The target is a PEP-CTERM sorting domain-containing protein from Cyanophyceae.

Target sequence: MLRSYTSWLIPGIFALVGFGSSMESAKAQTTYPFEATYNVSSSSEPVTQDVSATTISGVSTDAPYGLTKVSGLTYSQIDLATGNFRFNTNPANFGLDNLPSGSVTLFGDGNNKLFGTNNAIGTIDFTNLTGIAENTFTITGGEGLFENATGTVILQEAYQISLDPNVPTIANSKANGTIEVPLTRKVPESNNAVALTGIGIIGAILLRRRCKTAVDLTSFT

Starting binder sequence: SRAHYIRVLELLLDFDLRLAGRFRERRAANIAAGTPESHEDVVKIDANIRVLTGEMDKTRAKLAAA

Backbone model:
């Protein structure tokens, strides 16, 4: 028996609705200042003669919003003749389009997360085995307070490099920037779960020596 | 895989060889500038070359056993 709902037409009650696209183009956002220092460690595996895949993890005692930890994957390249280096989460910047994109995540014990990409340029001082870099962390999303976040964080990075596998390499990364969060309710966006961890570390390339055995030997049977 | 393991070892060996070459160039530049071999900077470079040479020897042994 077919039920007809021909009378279930709700007449248009309001045709006049201010379009949200105009209001969203006004960019109703909350701006969160971000200032933190992270201590970061890394491991690297070579993928070409000049490029490594670098995984990182780090901690901060002063990061606001509960963002006390960092983890991720980035790609790094060094010119050993000059000491100039770069790192980027997008391997296409090194002509390696067939590799998975890297990612950087700021997180902690709470619900807040930031996702993003990195892009850095720096130099190594071979006399002192130290390095410096300027890293641009571009926020692509988040969780908790930072859902749909955007923004830019600039990190000034200082590296102490050791060739001794028994001496840990420490990176100090001083972050400064802003987090922009839309004021609208959670409207579904195509938020890619691209997680990016890694404040890239030039020492990671030189630390390949400690990570040379990161090959999965369980694949040998 | 075994092939992947061998490739990683070959890339690591090449990197360490090139890095040791960089240290030898810096050593030569210090000596040419009149820095004595007993100077802290030259002693440090020599220690770094020794560490890299030891790591390259370990990598060569792993390649020979693979």
């Amino acid at each position: 028996m077919l039920r007809s709902y021909t009378s279930w037409l709700i007449p248009g009650i309001f045709a006049l609705v201010g379009f949200g696209s105009s209001m969203e183009s006004a960019k109703a956002q909350t701006t969160y200042p971000f200032e933190a220092t992270y201590n970061v460690s890394s491991s690297s595996e070579p993928v070409t003669q000049d490029v490594s895949a670098t995984t990182i993890s780090g901690v901060s005692t002063d990061a606001p919003y509960g963002l006390t930890k960092v983890s991720g994957l980035t790609y790094s390249q060094i010119d050993l003749a000059t000491g100039n280096f770069r790192f980027n989460t997008n391997p296409a910047n090194f002509g390696l389009d067939n590799l998975p994109s890297g990612s950087v995540t700021l997180f902690g014990d709470g619900n807040n997360k930031l996702f993003g990409t990195n892009n850095a340029i720096g130099t190594i001082d071979f006399t002192n085995l130290t390095g410096i870099a300027e890293n641009t962390f571009t926020i692509t999303g988040g969780e908790g307070l930072f859902e749909n976040a955007t923004g830019t964080v600039i990190l000034q990075e200082a590296y102490q490099i050791s060739l001794d596998p028994n001496v840990p390499t420490i990176a100090n990364s001083k972050a400064n920037g802003t987090i922009e969060v839309p004021l609208t309710r959670k409207v579904p966006e195509s938020n890619n779960a691209v997680a990016l961890t890694g404040i890239g570390i030039i020492g990671a390339i030189l630390l390949r020596r400690r990570c040379k055995t990161a090959v999965d030997l369980t694949s040998f049977t | 895989s075994r092939a992947h393991y061998i490739r990683v070892l070959e890339l690591l060996l090449d990197f360490d060889l090139r890095l040791a070459g960089r240290f030898r160039e810096r050593r030569a530049a210090n000596i040419a500038a009149g820095t004595p071999e007993s100077h802290e900077d030259v002693v440090k470079i020599d220690a770094n070359i020794r560490v890299l040479t030891g790591e390259m020897d370990k990598t060569r042994a792993k390649l020979a056993a693979a």

Every structure here is predicted, and every outcome is computed from those structures rather than measured.

The first variant mutates leucine 19 to tyrosine in helix 1 of the starting binder, which serves as the reference. Leu19 rests against the target's Leu80 and Phe126. The result is a large predicted loss, and leucine stays. The variant cannot be placed on the target with confidence, so its contacts are unknown. A bulky ring with a polar tip probably fits poorly between these nonpolar side chains.

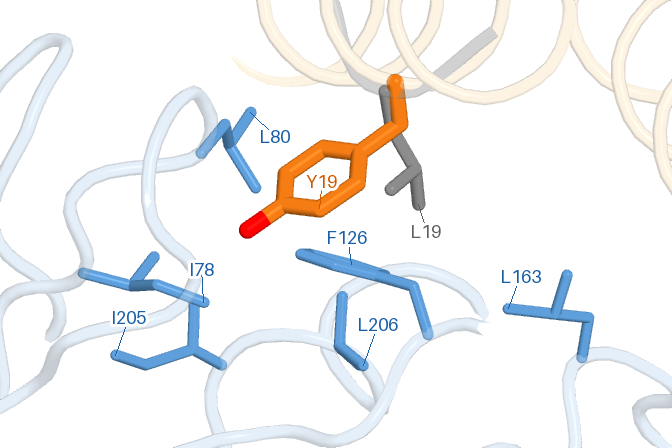
Leucine 19 to tyrosine is overlaid on the reference pose, with the old side chain gray, the new one orange and target residues, including Leu80 and Phe126, blue. Only one of the repeated predictions is pictured each time, with dashes for its possible hydrogen bonds; the text goes by what most predictions agree on, which may be fewer bonds.

Two helix 1 mutations come together next: tyrosine 5 to isoleucine and leucine 11 to histidine. Tyr5 only grazes the target's Val215, while Leu11 lies against its Pro46, Thr48 and Gln49. The pair ranks worse and is dropped. Ile5 reaches target Leu217 and His11 keeps the leucine's partners, but the binder's Phe23 loses target Leu129. Polar histidine may cover this patch less well than leucine, though the two mutations cannot be judged separately.

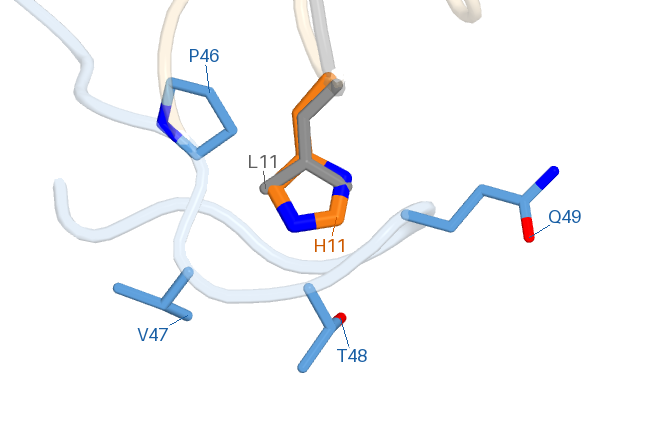
Leucine 11 to histidine is shown beside target Pro46, Val47, Thr48 and Gln49.

Tyrosine 5 to valine is paired with leucine 12 to phenylalanine, replacing residues that brush target Val215 and sit on target Pro46, respectively. The ranking hardly moves, and neither mutation is kept. Val5 has no stable partner, and Phe12 still meets Pro46. The binder shifts, bringing its Glu55 against target Asp164 and taking its Phe23 off target Leu129. Extra hydrophobic bulk at position 12 seems to add little in this combination.

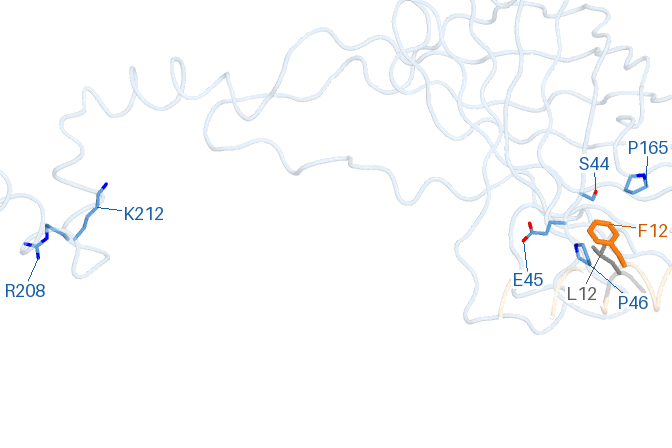
Leucine 12 to phenylalanine appears with nearby target residues, including Ser44, Glu45 and Pro46.

In helix 2, leucine 52 to tyrosine alters a side chain that leans on the target's Leu163. This variant ranks far worse, leaving the reference unchanged. No reliable pose emerges to explain why, but the space beside Leu163 may suit a compact aliphatic group better than a long, rigid phenol.

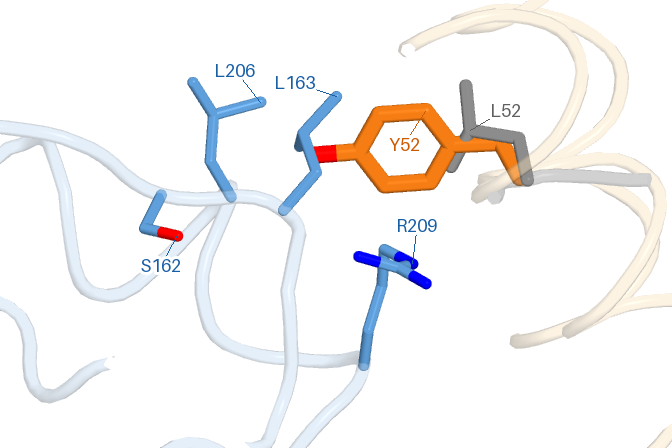
Leucine 52 to tyrosine is laid onto the reference pose near target Ser162, Leu163, Leu206 and Arg209.

Asparagine 48 to aspartate puts a negative charge on helix 2, where the amide touches target Leu129 and Leu163. The prediction is essentially unchanged, so asparagine remains. Asp48 contacts only Leu163, while the binder's Leu19 and Phe23 lose target Leu80 and Leu129, respectively. The similar size of the two side chains may explain the tolerance, which the lost contacts alone would not suggest.

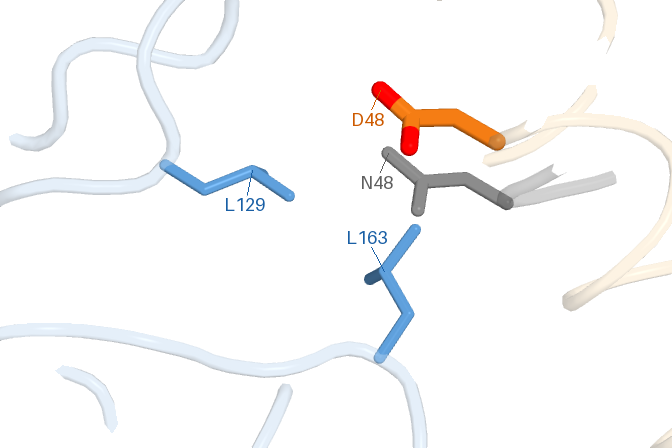
Asparagine 48 to aspartate is shown with target Leu129 and Leu163.

Leucine 12 to arginine returns to the helix 1 position over target Pro46. It brings a predicted gain and becomes the reference. Arg12 still lies against the proline and adds a hydrogen bond to the backbone of target Ser44. Elsewhere, the binder's Asn48 gains hydrogen bonds to the target backbone at Phe126 and Thr127, while binder Phe15 and Leu19 lose target Ile78 and Leu80, respectively. Arginine probably suits this site because its hydrocarbon stem preserves the packing while its tip bonds to a strand backbone, which neither a leucine nor a phenylalanine side chain can do.

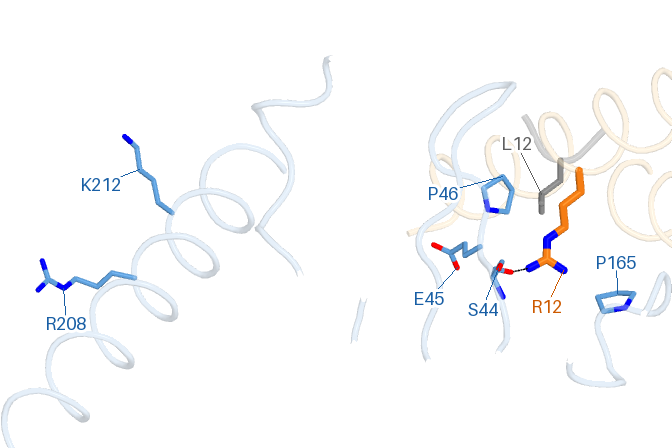
Leucine 12 to arginine is drawn among target residues including Ser44, Pro46 and Pro165.

Next door, leucine 11 to aspartate changes a residue that now spans the target's Pro46, Val47, Thr48 and Gln49. The variant ranks worse and is set aside. Asp11 touches only Pro46 and Thr48, although the binder's Asp14 picks up Gln49. A short, charged side chain likely covers this stretch poorly and is costly to remove from water. The earlier histidine variant is consistent with a nonpolar preference here.

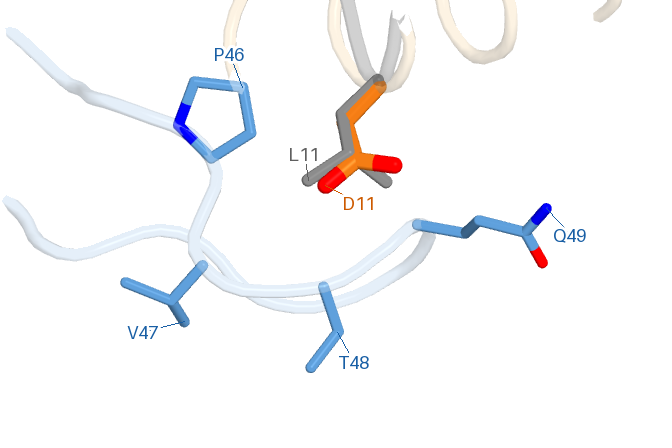
Leucine 11 to aspartate faces the target stretch from Pro46 to Gln49.

Another variant combines arginine 12 to methionine with leucine 19 to histidine. In the reference, Arg12 engages the target's Ser44 backbone and Pro46, and Leu19 contacts its Phe126. A large predicted loss follows, and both mutations are discarded. The modelled pose is too uncertain to give contacts. Methionine cannot supply arginine's hydrogen bond, and histidine, like tyrosine before it, puts a polar ring at position 19, so either or both could be responsible.

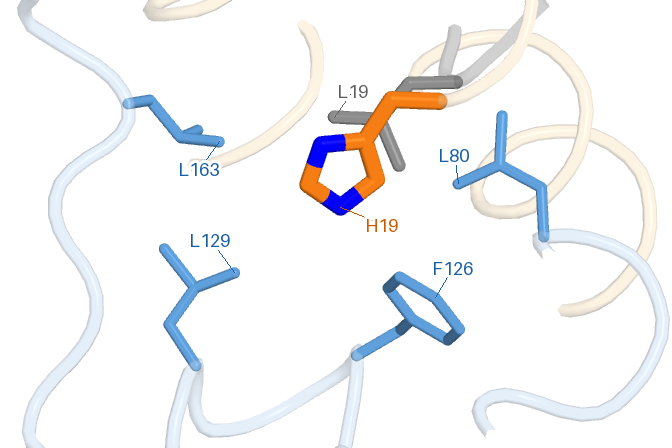
Leucine 19 to histidine is superimposed on the reference pose with target Leu80, Phe126, Leu129 and Leu163.

Arginine 18 to asparagine and isoleucine 45 to glutamine change one residue in each helix. Arg18 forms a salt bridge with the target's Asp50, bonds to its Gln49 backbone and touches its Leu80, while Ile45 rests on target Thr127. Together they rank worse, and the reference holds. Asn18 just skims Leu80, and Gln45 makes no lasting contact. The binder's Asn48 loses its backbone hydrogen bonds and its contact with target Leu129, although binder Phe15 and Leu19 regain target Ile78 and Leu80. Each mutation gives up contacts, so the cost could arise on either helix.

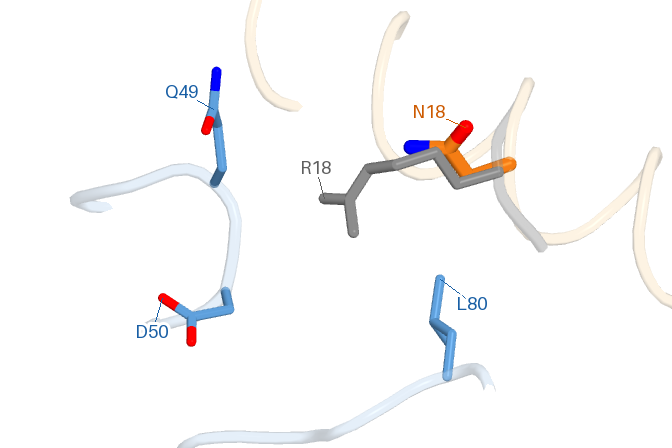
Arginine 18 to asparagine is seen beside target Gln49, Asp50 and Leu80.

Lysine 44 to leucine replaces a helix 2 residue that lies along target Thr127 and hydrogen bonds to target Asn128. The predicted loss is large, so lysine is retained. Leu44 finds no steady partner, and the binder moves. Its Phe23 leaves target Phe126, its Asp41 leaves Thr127, and its Asn48 loses the bond to the Phe126 backbone. Lysine's reach and polar tip appear to hold the helix in register with this loop.

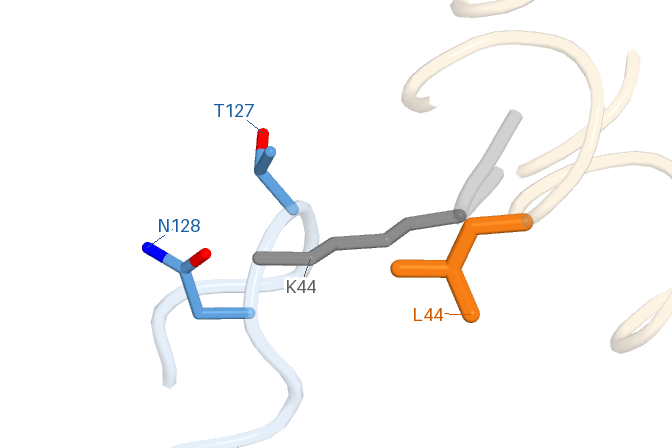
Lysine 44 to leucine is shown next to target Thr127 and Asn128.

One turn along, asparagine 48 to tyrosine replaces the amide that bonds to the target backbone at Phe126 and Thr127 and touches target Leu129 and Leu163. The variant ranks about level with the reference and is not adopted. Tyr48 keeps the Thr127 bond and packs against that residue and both leucines. Target Leu163 gains contact with binder Leu52 and loses binder Phe23. Added packing may offset the missing bond, and with the aspartate result this suggests a tolerant position.

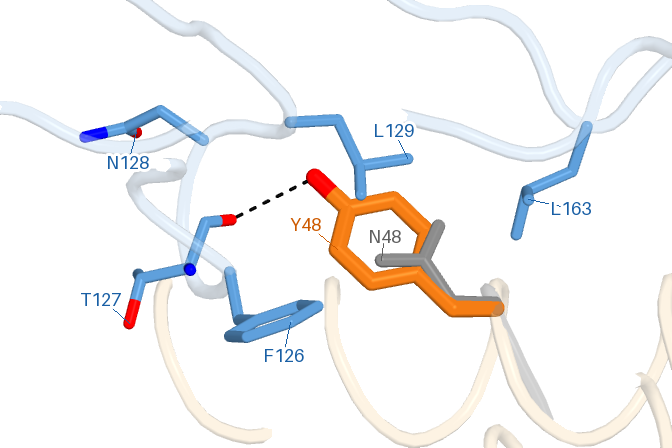
Asparagine 48 to tyrosine is shown with the old binder laid onto the new pose, near target Phe126, Thr127, Leu129 and Leu163.

Glutamate 55 to leucine changes a helix 2 residue that touches target Asp164 and Pro165, with its negative charge close to the aspartate's. This variant ranks better and takes over as the reference, carrying Arg12 with it. Leu55 settles against target Leu163 and Asp164. The likely benefit is relief of charge repulsion, together with more nonpolar contact around Leu163.

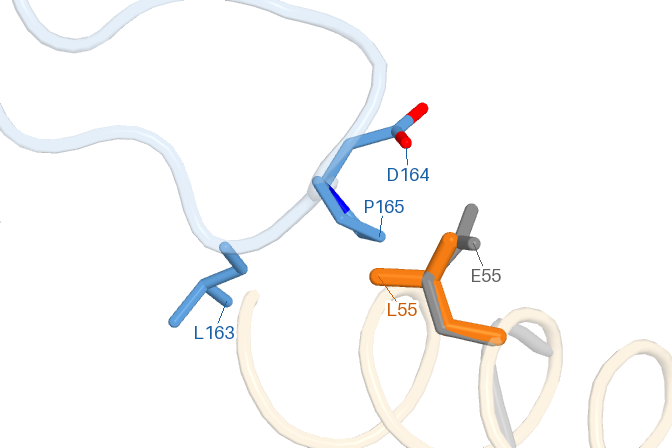
Glutamate 55 to leucine appears beside target Leu163, Asp164 and Pro165.

Alanine 20 to arginine lengthens a helix 1 residue that has no regular contact with the target. Neither a gain nor a loss is predicted, and alanine stays. Arg20 also finds no consistent partner, presumably because the position lies outside the interface.

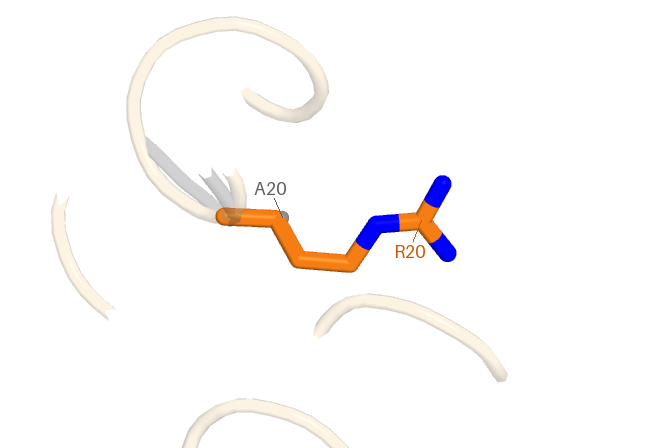
Alanine 20 to arginine is shown with no target residue near enough to draw.

Arginine 26 to leucine in helix 1 is combined with leucine 52 to isoleucine in helix 2. In this reference, Arg26 only brushes target Phe126 and Thr127, and Leu52 has no persistent target contact. The pair gives a predicted gain, and both mutations enter the reference. Leu26 packs against Phe126, and Ile52 against target Leu163. Binder Arg22, Phe23 and Ile45 gain contacts with target Phe126, Leu129 and Thr127, respectively, while Arg22 lets go of target Ala81 and binder Arg18 of target Leu80. A closer hydrophobic fit is a plausible cause, though neither mutation is tested alone.

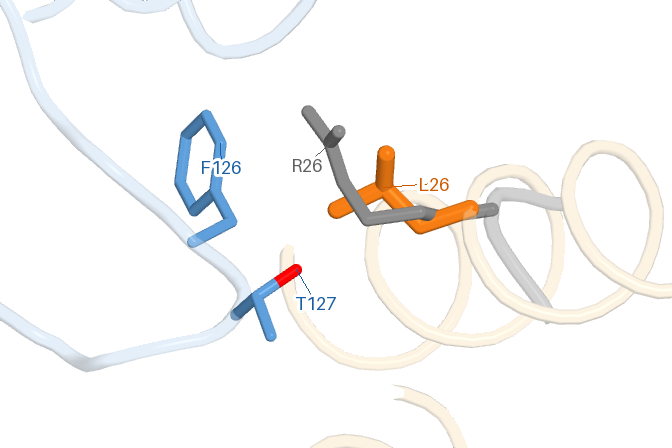
Arginine 26 to leucine is drawn with target Phe126 and Thr127.

Phenylalanine 15 to glutamate swaps a helix 1 ring that rests on target Leu80 for an acid. The ranking stays much the same, and the mutation is not carried forward. Glu15 scarcely reaches Leu80, while the binder's Arg18 gains contact with that leucine and loses its salt bridge to target Asp50. Arg18 may partly stand in for the missing ring.

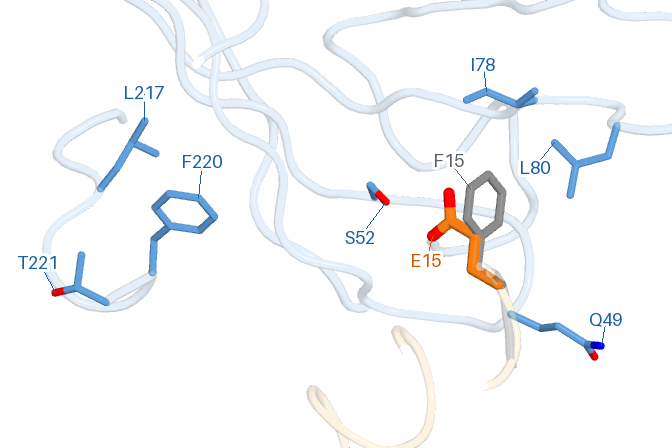
Phenylalanine 15 to glutamate is shown among target residues including Gln49, Ile78 and Leu80.

Arginine 18 to valine removes the helix 1 side chain that pairs with target Asp50 and bonds to the backbone of target Gln49. This variant roughly ties with the reference, which stays in place. Val18 packs against target Leu80, and the binder's Leu11 loses Gln49. Nonpolar contact seems able to replace the polar bonds here. The earlier loss with Asn18 may therefore reflect its poor packing or the accompanying mutation at position 45.

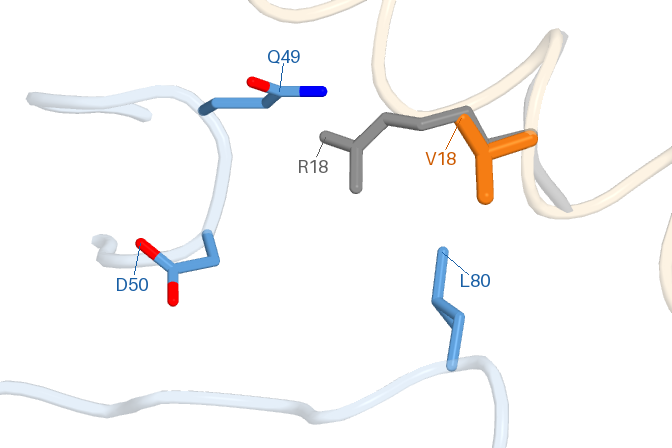
Arginine 18 to valine appears with target Gln49, Asp50 and Leu80.

The best design overall carries leucine 12 to arginine, arginine 26 to leucine, leucine 52 to isoleucine and glutamate 55 to leucine. It ranks far better than the start, and its interface is predicted with confidence.

Final binder sequence: SRAHYIRVLELRLDFDLRLAGRFRELRAANIAAGTPESHEDVVKIDANIRVITGLMDKTRAKLAAA

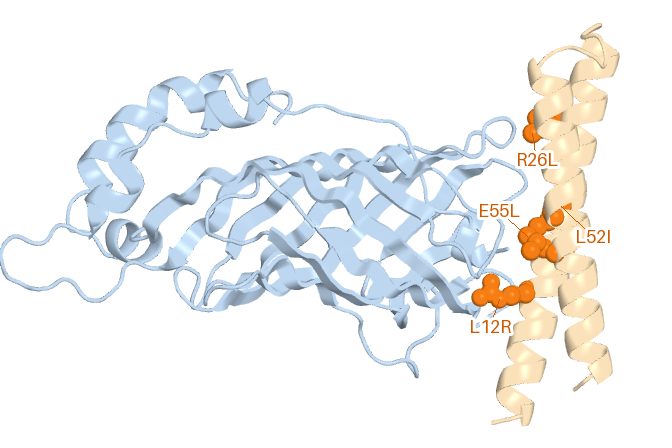
The whole final complex is shown with the target pale blue, the binder pale orange and the side chains that differ from the start as orange spheres.

The predictions favor a binder that covers the target's Phe126, Leu129 and Leu163 with nonpolar side chains. Here these are Leu19, Phe23 and Leu26 on helix 1, and Val51, Ile52 and Leu55 on helix 2. Along the target stretch from Ser44 to Gln49, they favor leucine at binder position 11 and, at 12, an arginine that can both pack and reach the backbone. Binder position 44 appears to need a long hydrogen bond donor such as lysine, facing target Thr127 and Asn128.

The same predictions argue against polar rings at binder positions 19 and 52, polar replacements at 11, leucine at 44, and an acid at 55 beside target Asp164. Binder positions 15, 18, 20 and 48 offer more freedom, since the single mutations tried at each leave predicted binding about where it was.